The target is a DUF6883 domain-containing protein from Rhodopila globiformis.

Target sequence: MSLMPGAQNAQVDPRKLKYLVTSGKARFFTDHGFHPNREMEWIAALRWHPQLNHIEAVYQTVHGVKYTVRCSLPSPDGRNPCAFTVWMVDAGQSVPRFVTGYAGPPRNNVPLSP

Starting minibinder sequence: MKKELKEAILNSGSGEDVGLTIFLFLDEKGLSEAFAEFLKKYPEFEKMIDKVDESYTREEAEKFLDSELFDEFIKYMEEELKKLNQ

Predicted complex (target, then binder):
């Protein structure tokens, strides 16, 4: 159980947001009060996601390291839905950058953790 | 179009960021709205993009780029580009 390395410095390229708005992923976000005209609020929530949730998976690639993060995303409607976000730390860098995000499954309700 | 986009996806330093790469490539050509329409018609295409962006690298990107749906996407976008040039 650990947070993504560098999570507090995670960055979201505003052009990624334009992609999300274009994509079928937009509805998940807009259903929870995110709005294309308030990009800073949307970006801030995405940046919080890896700071509030532990790493789900780590993938080593020739270009860097990918981290996946799941669940609760702070949202304007206060429902804080489960989101799945993917982050990349490029080889030779230390600042994670947002790759993509979309609806995750509901929080895992398994009561036991070792 | 196909060759150029495949090269952008496979040879960039962020080749595992397929969704953004496609978006920027199309947006530069004025095709971002056409892309949105294609994604609405073919949600499976976006799922293929997500699979590559989520967890995999070159091998998954190559499977995506060799798929029939990618070929359909290219055909669709080339037709939309022709409309813009009329």

All outcomes here are computed from predicted structures; nothing is measured.

## Mutant 1

What is the verdict on Ser14Asp and Phe35Leu in the binder?

Prediction: Neutral. Loop residue 14 gives up a faint contact with target Arg97, while residue 35, in helix 3, trades target Tyr19 for Thr22. Leucine may supply enough hydrophobic surface to replace the ring. The starting design remains the baseline.

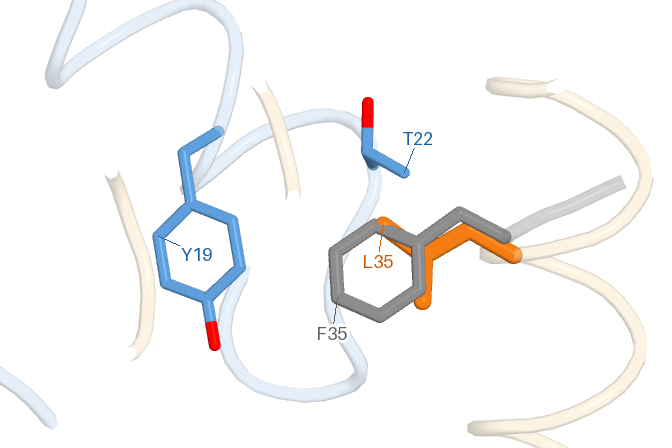
Phe35Leu, with the old side chain in gray, the new one in orange, and target Tyr19 and Thr22 in blue. Each close-up shows one of several predicted models, with close polar atoms joined by dashes; a bond that most other predictions lack is treated as absent in the text.

## Mutant 2

If we make Glu16Asp, do we lose affinity?

Prediction: No, modelled affinity is kept. The shorter loop residue retains its negative charge and still rests against target Lys66. Binder Glu46 loses its hydrogen bond to target Tyr19 at no apparent cost. The baseline is unchanged.

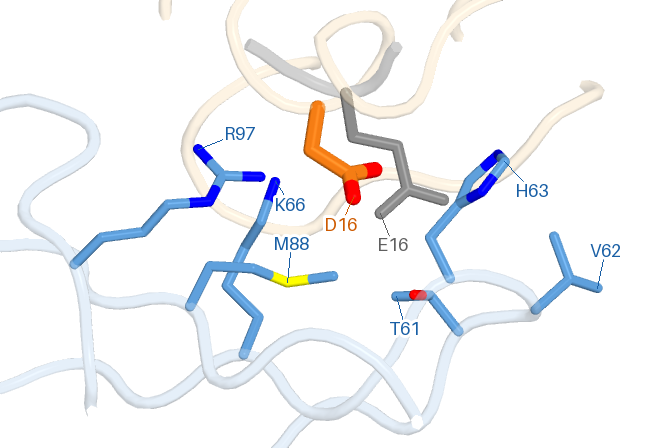
Glu16Asp near target His63, Lys66 and Arg97.

## Mutant 3

Up, down or flat: how do Leu24Phe and Ser55Pro affect binding?

Prediction: Sharply down. In the baseline, Leu24 in helix 2 meets target Arg15, and loop residue Ser55 meets target Tyr59. The mutant cannot be placed reliably, so its contacts are unknown. The ring might crowd the interface, or proline might restrict the loop. Neither is kept.

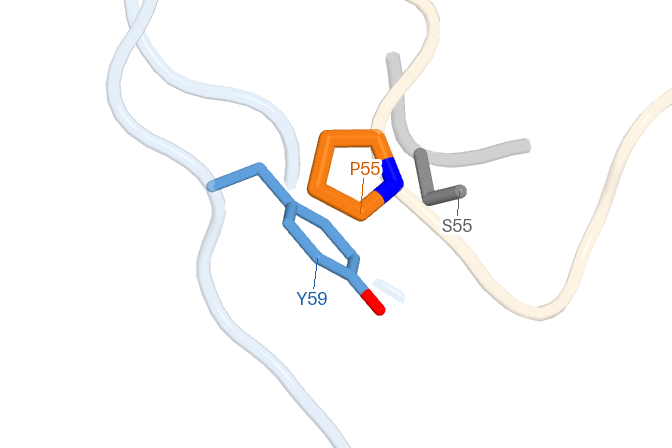
Ser55Pro beside target Tyr59, with the mutant laid onto the baseline pose.

## Mutant 4

Suppose Leu20Ala, Glu46Asp, Val52Asp and Ser55Asp were present. Would this be a poorer binder?

Prediction: Yes, a poorer one, so the baseline stands. Before substitution, binder Leu20 lies against target Arg15 and Lys16, and binder Glu46 bonds with target Tyr19, Ser23, Gly24 and Lys25. Binder Val52 grazes target Lys66, and binder Ser55 meets target Tyr59. Afterwards, the binding arrangement is uncertain. Lost hydrophobic bulk could matter, but no substitution can be singled out.

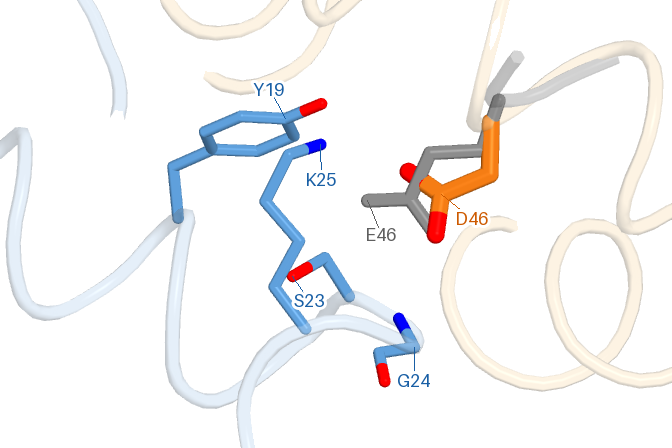
Glu46Asp overlaid on the baseline pose, near target Tyr19, Ser23, Gly24 and Lys25.

## Mutant 5

What is the verdict on Gly19Asp with Ile49Val?

Prediction: Neutral. In helix 2, glycine only grazes target Tyr19, whereas aspartate rests against it and forms a salt bridge with target Lys16. Residue 49, in helix 4, loses its faint contact with that tyrosine, and binder Gly13 loses a backbone hydrogen bond to target His63. Gains and losses may cancel, and the baseline stays.

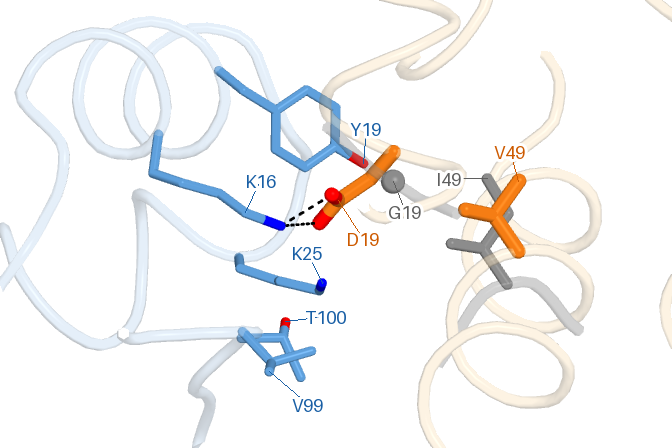
Gly19Asp and Ile49Val near target Lys16, Tyr19 and Lys25.

## Mutant 6

If we make Leu24Tyr and Glu54Ala, do we lose affinity?

Prediction: Yes, computed affinity falls. Binder residue 24 still meets target Arg15, but binder Leu20 no longer does, perhaps because of the larger ring. In helix 4, Ala54 stays against target Phe84 but cannot make glutamate's hydrogen bond to target Tyr102. Either change could contribute, and both are dropped.

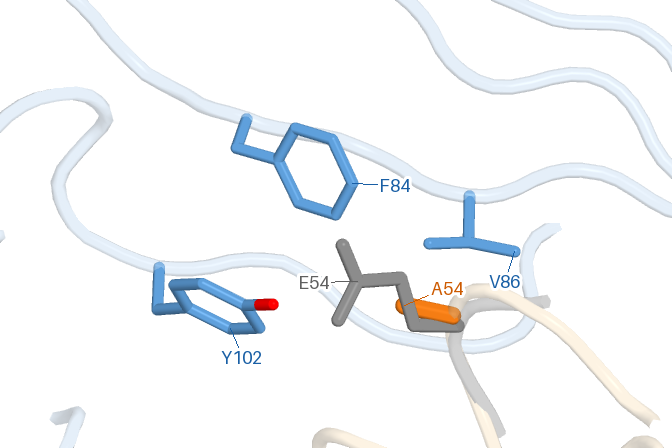
Glu54Ala beside target Phe84, Val86 and Tyr102.

## Mutant 7

Up, down or flat: where do Glu46Asp and Ser55Phe take binding?

Prediction: Flat. In helix 4, the shorter Asp46 lets go of target Tyr19 and Ser23 but keeps the hydrogen bond to the Gly24 backbone and the salt bridge with Lys25, suggesting these matter more. Binder Phe55 meets target Tyr59 as serine does. New packing against target Thr22 and Lys25 may offset the losses. The baseline holds.

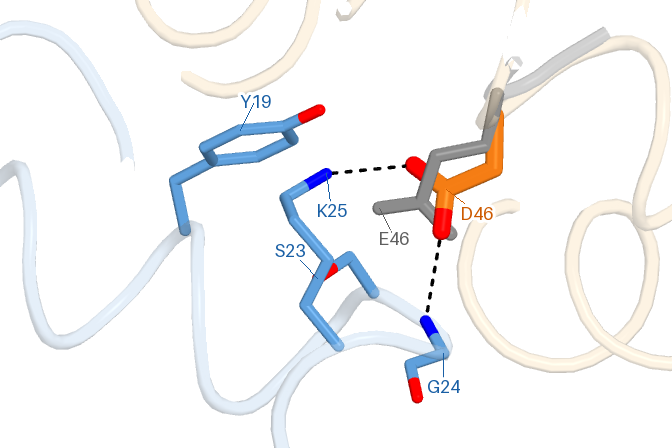
Glu46Asp beside target Tyr19, Ser23, Gly24 and Lys25.

## Mutant 8

Suppose the binder carried Glu16Tyr and Glu46Thr. Would it bind less well?

Prediction: Yes, less well. Residue 16 moves from target Lys66 to His63. Binder Thr46, short and uncharged, only skims target Ser23 and Lys25, without glutamate's hydrogen bonds or salt bridge. That is a plausible cause, though other binder residues also lose contacts with target Thr22, Tyr59 and His63. Neither substitution is kept.

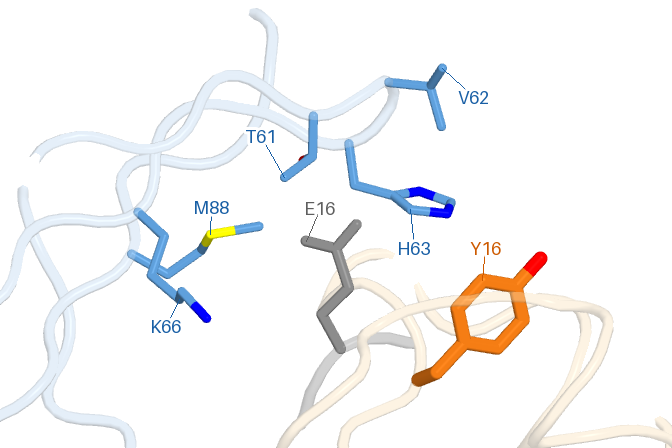
Glu16Tyr near target Thr61, His63 and Lys66.

## Mutant 9

What is the verdict on Leu39Phe?

Prediction: Beneficial. From helix 3, leucine reaches only target Ser23, while phenylalanine covers Tyr19, Thr22 and Ser23. The broad ring probably fills this surface more fully. Elsewhere, binder Asp50 gains a salt bridge with target Arg107, and hydrogen bonds to target His63 and Tyr19 disappear. This mutant becomes the baseline.

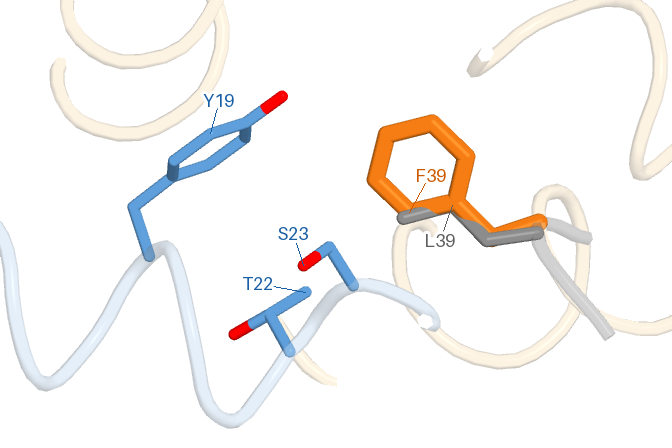
Leu39Phe beside target Tyr19, Thr22 and Ser23.

## Mutant 10

If we make Glu16Thr and Ser55Leu, do we lose affinity?

Prediction: No, affinity is expected to hold. Binder Glu16 contacts target Thr61, His63, Lys66 and Met88 in the current baseline, and threonine keeps only His63. Binder residue 55 stays against target Tyr59, while the salt bridge to target Arg107 is lost. The contacts do not explain why these losses cost so little. The baseline is unchanged.

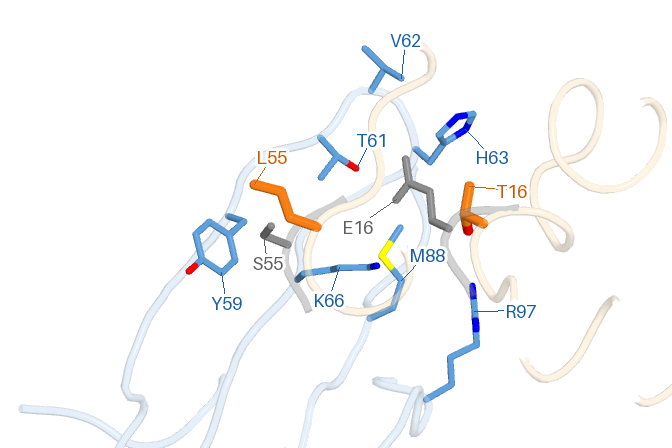
Glu16Thr and Ser55Leu near target Tyr59, Thr61, His63 and Lys66.

## Mutant 11

Up, down or flat: how does binding respond to Ser32Val with Glu46Asp?

Prediction: Up. Residue 32, in helix 3, just brushes target Thr22 before and after. Binder Asp46 leaves target Ser23 but retains the bonds to Gly24 and Lys25, and binder Asp50 settles against that lysine. Similar changes accompany the neutral Mutant 7, so the contacts do not clearly explain the gain. Both substitutions join the baseline.

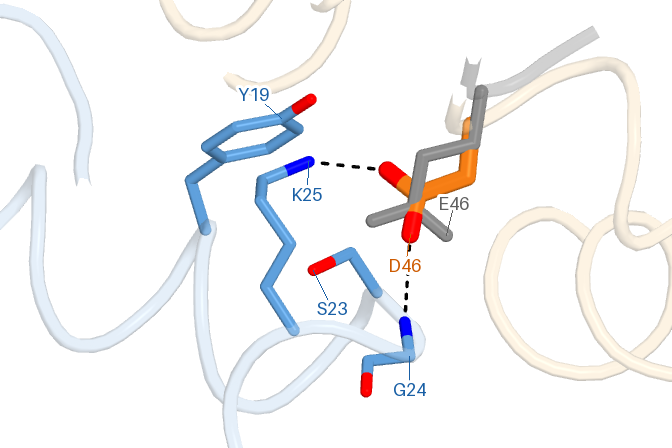
Glu46Asp with target Tyr19, Ser23, Gly24 and Lys25.

## Mutant 12

Suppose Gly15Val and Glu54Leu were present. Would this be a poorer binder?

Prediction: Yes, a poorer one. Loop residue 15 loses its backbone hydrogen bond to target Arg97, possibly because valine allows fewer backbone shapes than glycine. Binder residue 54 leaves target Phe84 for Val86 and Leu112, adding a backbone hydrogen bond to Lys66. Its neighbours lose packing against target Lys25, Tyr59 and Val99, suggesting a shifted fit. Both substitutions are dropped.

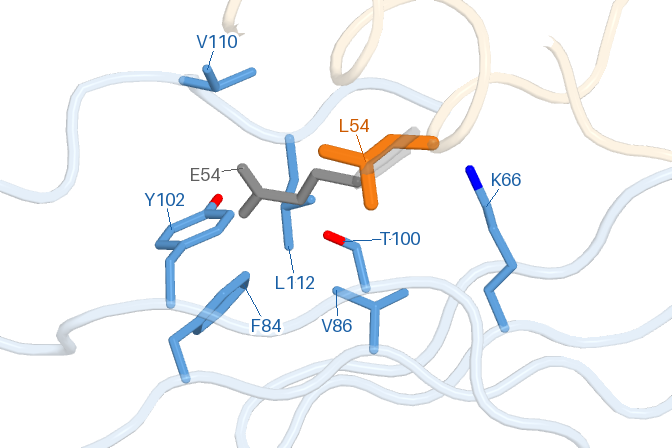
Glu54Leu among target Lys66, Phe84, Val86 and Leu112.

## Mutant 13

What is the verdict on Asp50Asn with Glu54Ser?

Prediction: Beneficial. In helix 4, Asn50 replaces the salt bridge to target Lys25 with a hydrogen bond and stays against target Tyr102. Binder Ser54 still meets target Phe84. In the following loop, Ser55 gains a backbone hydrogen bond to target Lys66, and binder Tyr56 takes over the contact with target Tyr59. Removing charge beside aromatic residues may help, though the two effects cannot be separated. Both are carried forward.

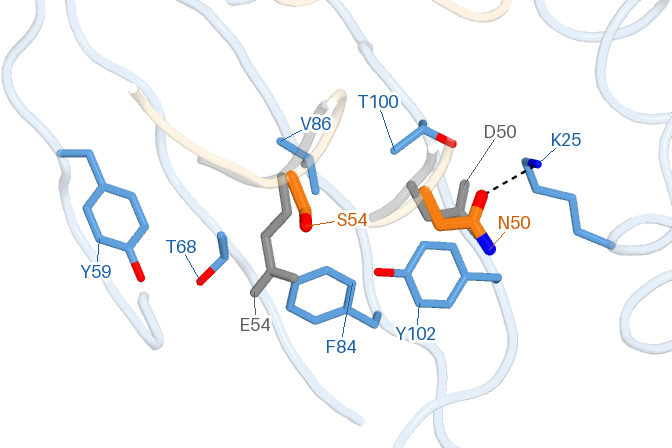
Asp50Asn and Glu54Ser near target Lys25, Phe84 and Tyr102.

## Mutant 14

If we make Phe23Tyr, Ala36Lys, Asp53Glu and Ser54Val, do we lose affinity?

Prediction: No, modelled affinity rises. In helix 2, Tyr23 preserves the ring's contacts with target Lys18, Tyr19 and Thr22, while binder residue 36 remains at the fringe. In helix 4, the longer Glu53 gives up target Val99 but gains a hydrogen bond to Thr100. Binder Val54 offers target Phe84 a compact hydrophobic partner. These last two changes plausibly help, but neither is tested alone. All four enter the baseline.

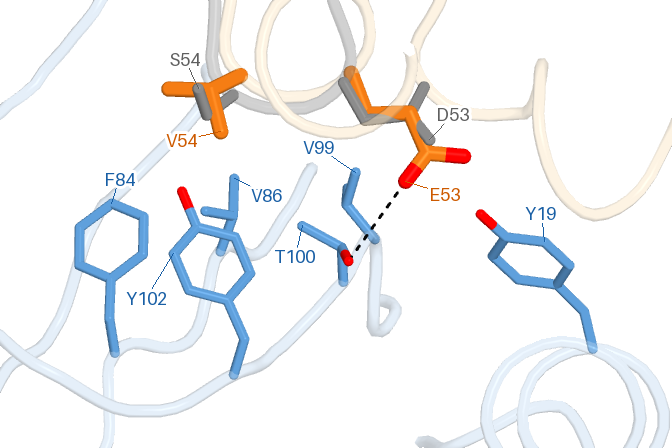
Asp53Glu and Ser54Val near target Phe84, Val99 and Thr100.

## Mutant 15

Up, down or flat: what do Val32Gln and Glu53Ile do to binding?

Prediction: Far down. Binder residue 32 still only skims target Thr22. Binder Ile53 keeps the backbone hydrogen bond to target Lys66, but its nonpolar side chain cannot hydrogen-bond to Thr100. Binder Ser55 and Tyr56 also lose their holds on target Lys66 and Tyr59. Position 53 therefore seems the likelier cause. The baseline stays.

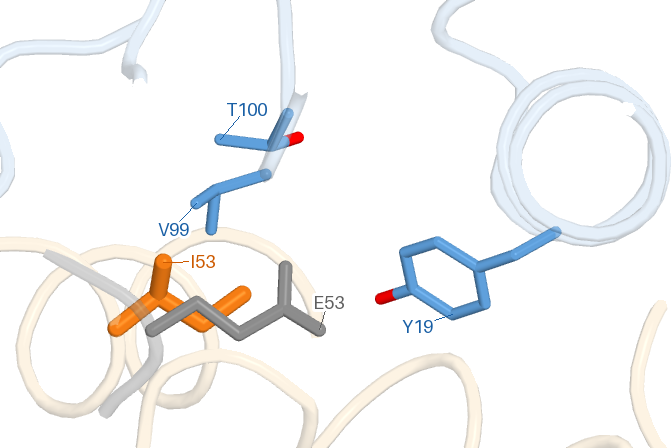
Glu53Ile beside target Tyr19, Val99 and Thr100.

## Mutant 16

Suppose we introduced Tyr23Glu, Asp46Asn, Ile49Phe and Val54Ile. Would binding be weaker?

Prediction: Yes, much weaker. The substitutions remove the ring lying on target Lys18, Tyr19 and Thr22, neutralize a charged partner of target Lys25, and add bulk near target Tyr19 and Phe84. Any of these might hurt, but no dependable model of the complex emerges to show the new contacts. None is kept.

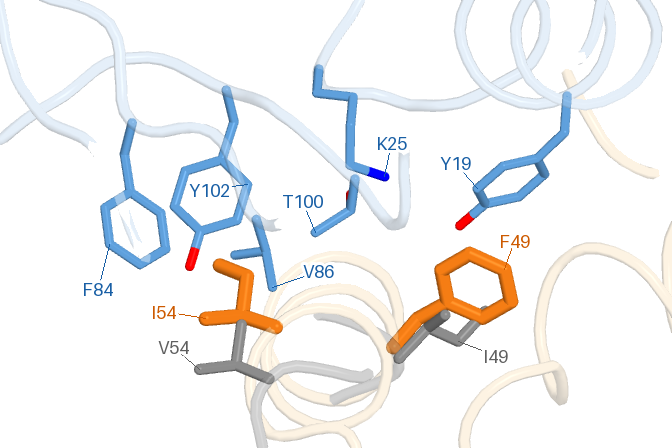
Val54Ile and Ile49Phe overlaid on the baseline pose, near target Tyr19, Lys25 and Phe84.

## Mutant 17

What is the verdict on Gly19Glu, Tyr23Leu, Phe39Met and Tyr56Gly?

Prediction: Strongly detrimental. The binder loses the rings at 23 and 39 that cover target Tyr19 and Thr22, along with the ring against target Tyr59, and gains an acid near target Tyr19. Lost aromatic packing is a reasonable guess at the cause, since the mutant's placement is too uncertain to inspect. The baseline stands.

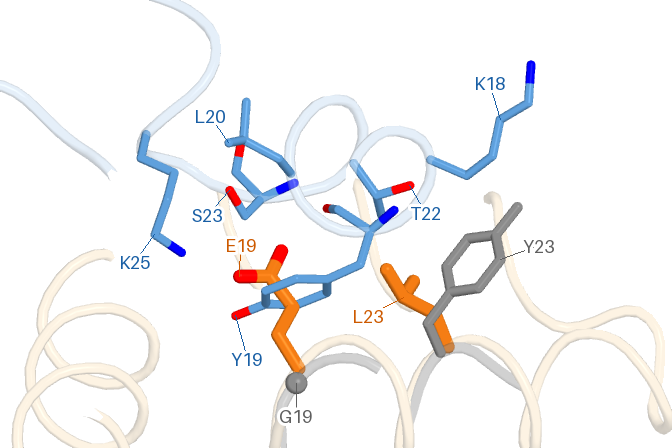
Tyr23Leu and Gly19Glu overlaid on the baseline pose, near target Lys18, Tyr19 and Thr22.

## What does this target want from a binder?

The best design is Mutant 14, predicted to bind far better than the start. It carries Phe23Tyr, Ser32Val, Ala36Lys, Leu39Phe, Glu46Asp, Asp50Asn, Asp53Glu and Glu54Val.

Final sequence: MKKELKEAILNSGSGEDVGLTIYLFLDEKGLVEAFKEFFKKYPEFDKMINKVEVSYTREEAEKFLDSELFDEFIKYMEEELKKLNQ

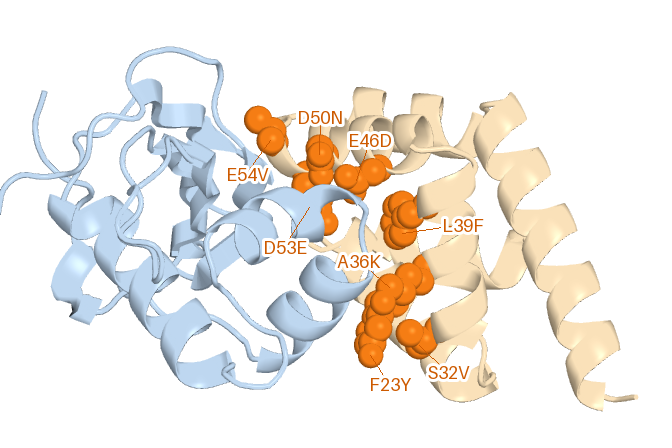
The final complex, with the target in pale blue, the binder in pale orange and side chains that differ from the start as orange spheres.

The predictions favor aromatic side chains at binder positions 23 and 39, around target Tyr19 and Thr22, with Leu39Phe the only gain traced to a single substitution. Nearby position 35 appears to accept leucine as well as phenylalanine. Every improved design also retains Leu20 and Leu24, near target Arg15, and binder Asp17, which pairs with target Lys16 and Arg97.

Along helix 4, they favor an acid at 46 and a hydrogen-bonding residue at 50 for target Lys25, glutamate at 53 for target Thr100, and a compact serine or valine at 54 against target Phe84. In the final model, the binder backbone at 53 and 55 holds target Lys66, and binder Tyr56 rests on target Tyr59.

The changes to avoid are less certain, because each comes from a combined mutant. The predictions lean against removing the interface rings or the charge at 46, trimming binder Leu20, and placing valine at 15, an aromatic at 24, isoleucine at 53, leucine or isoleucine at 54, or proline at 55.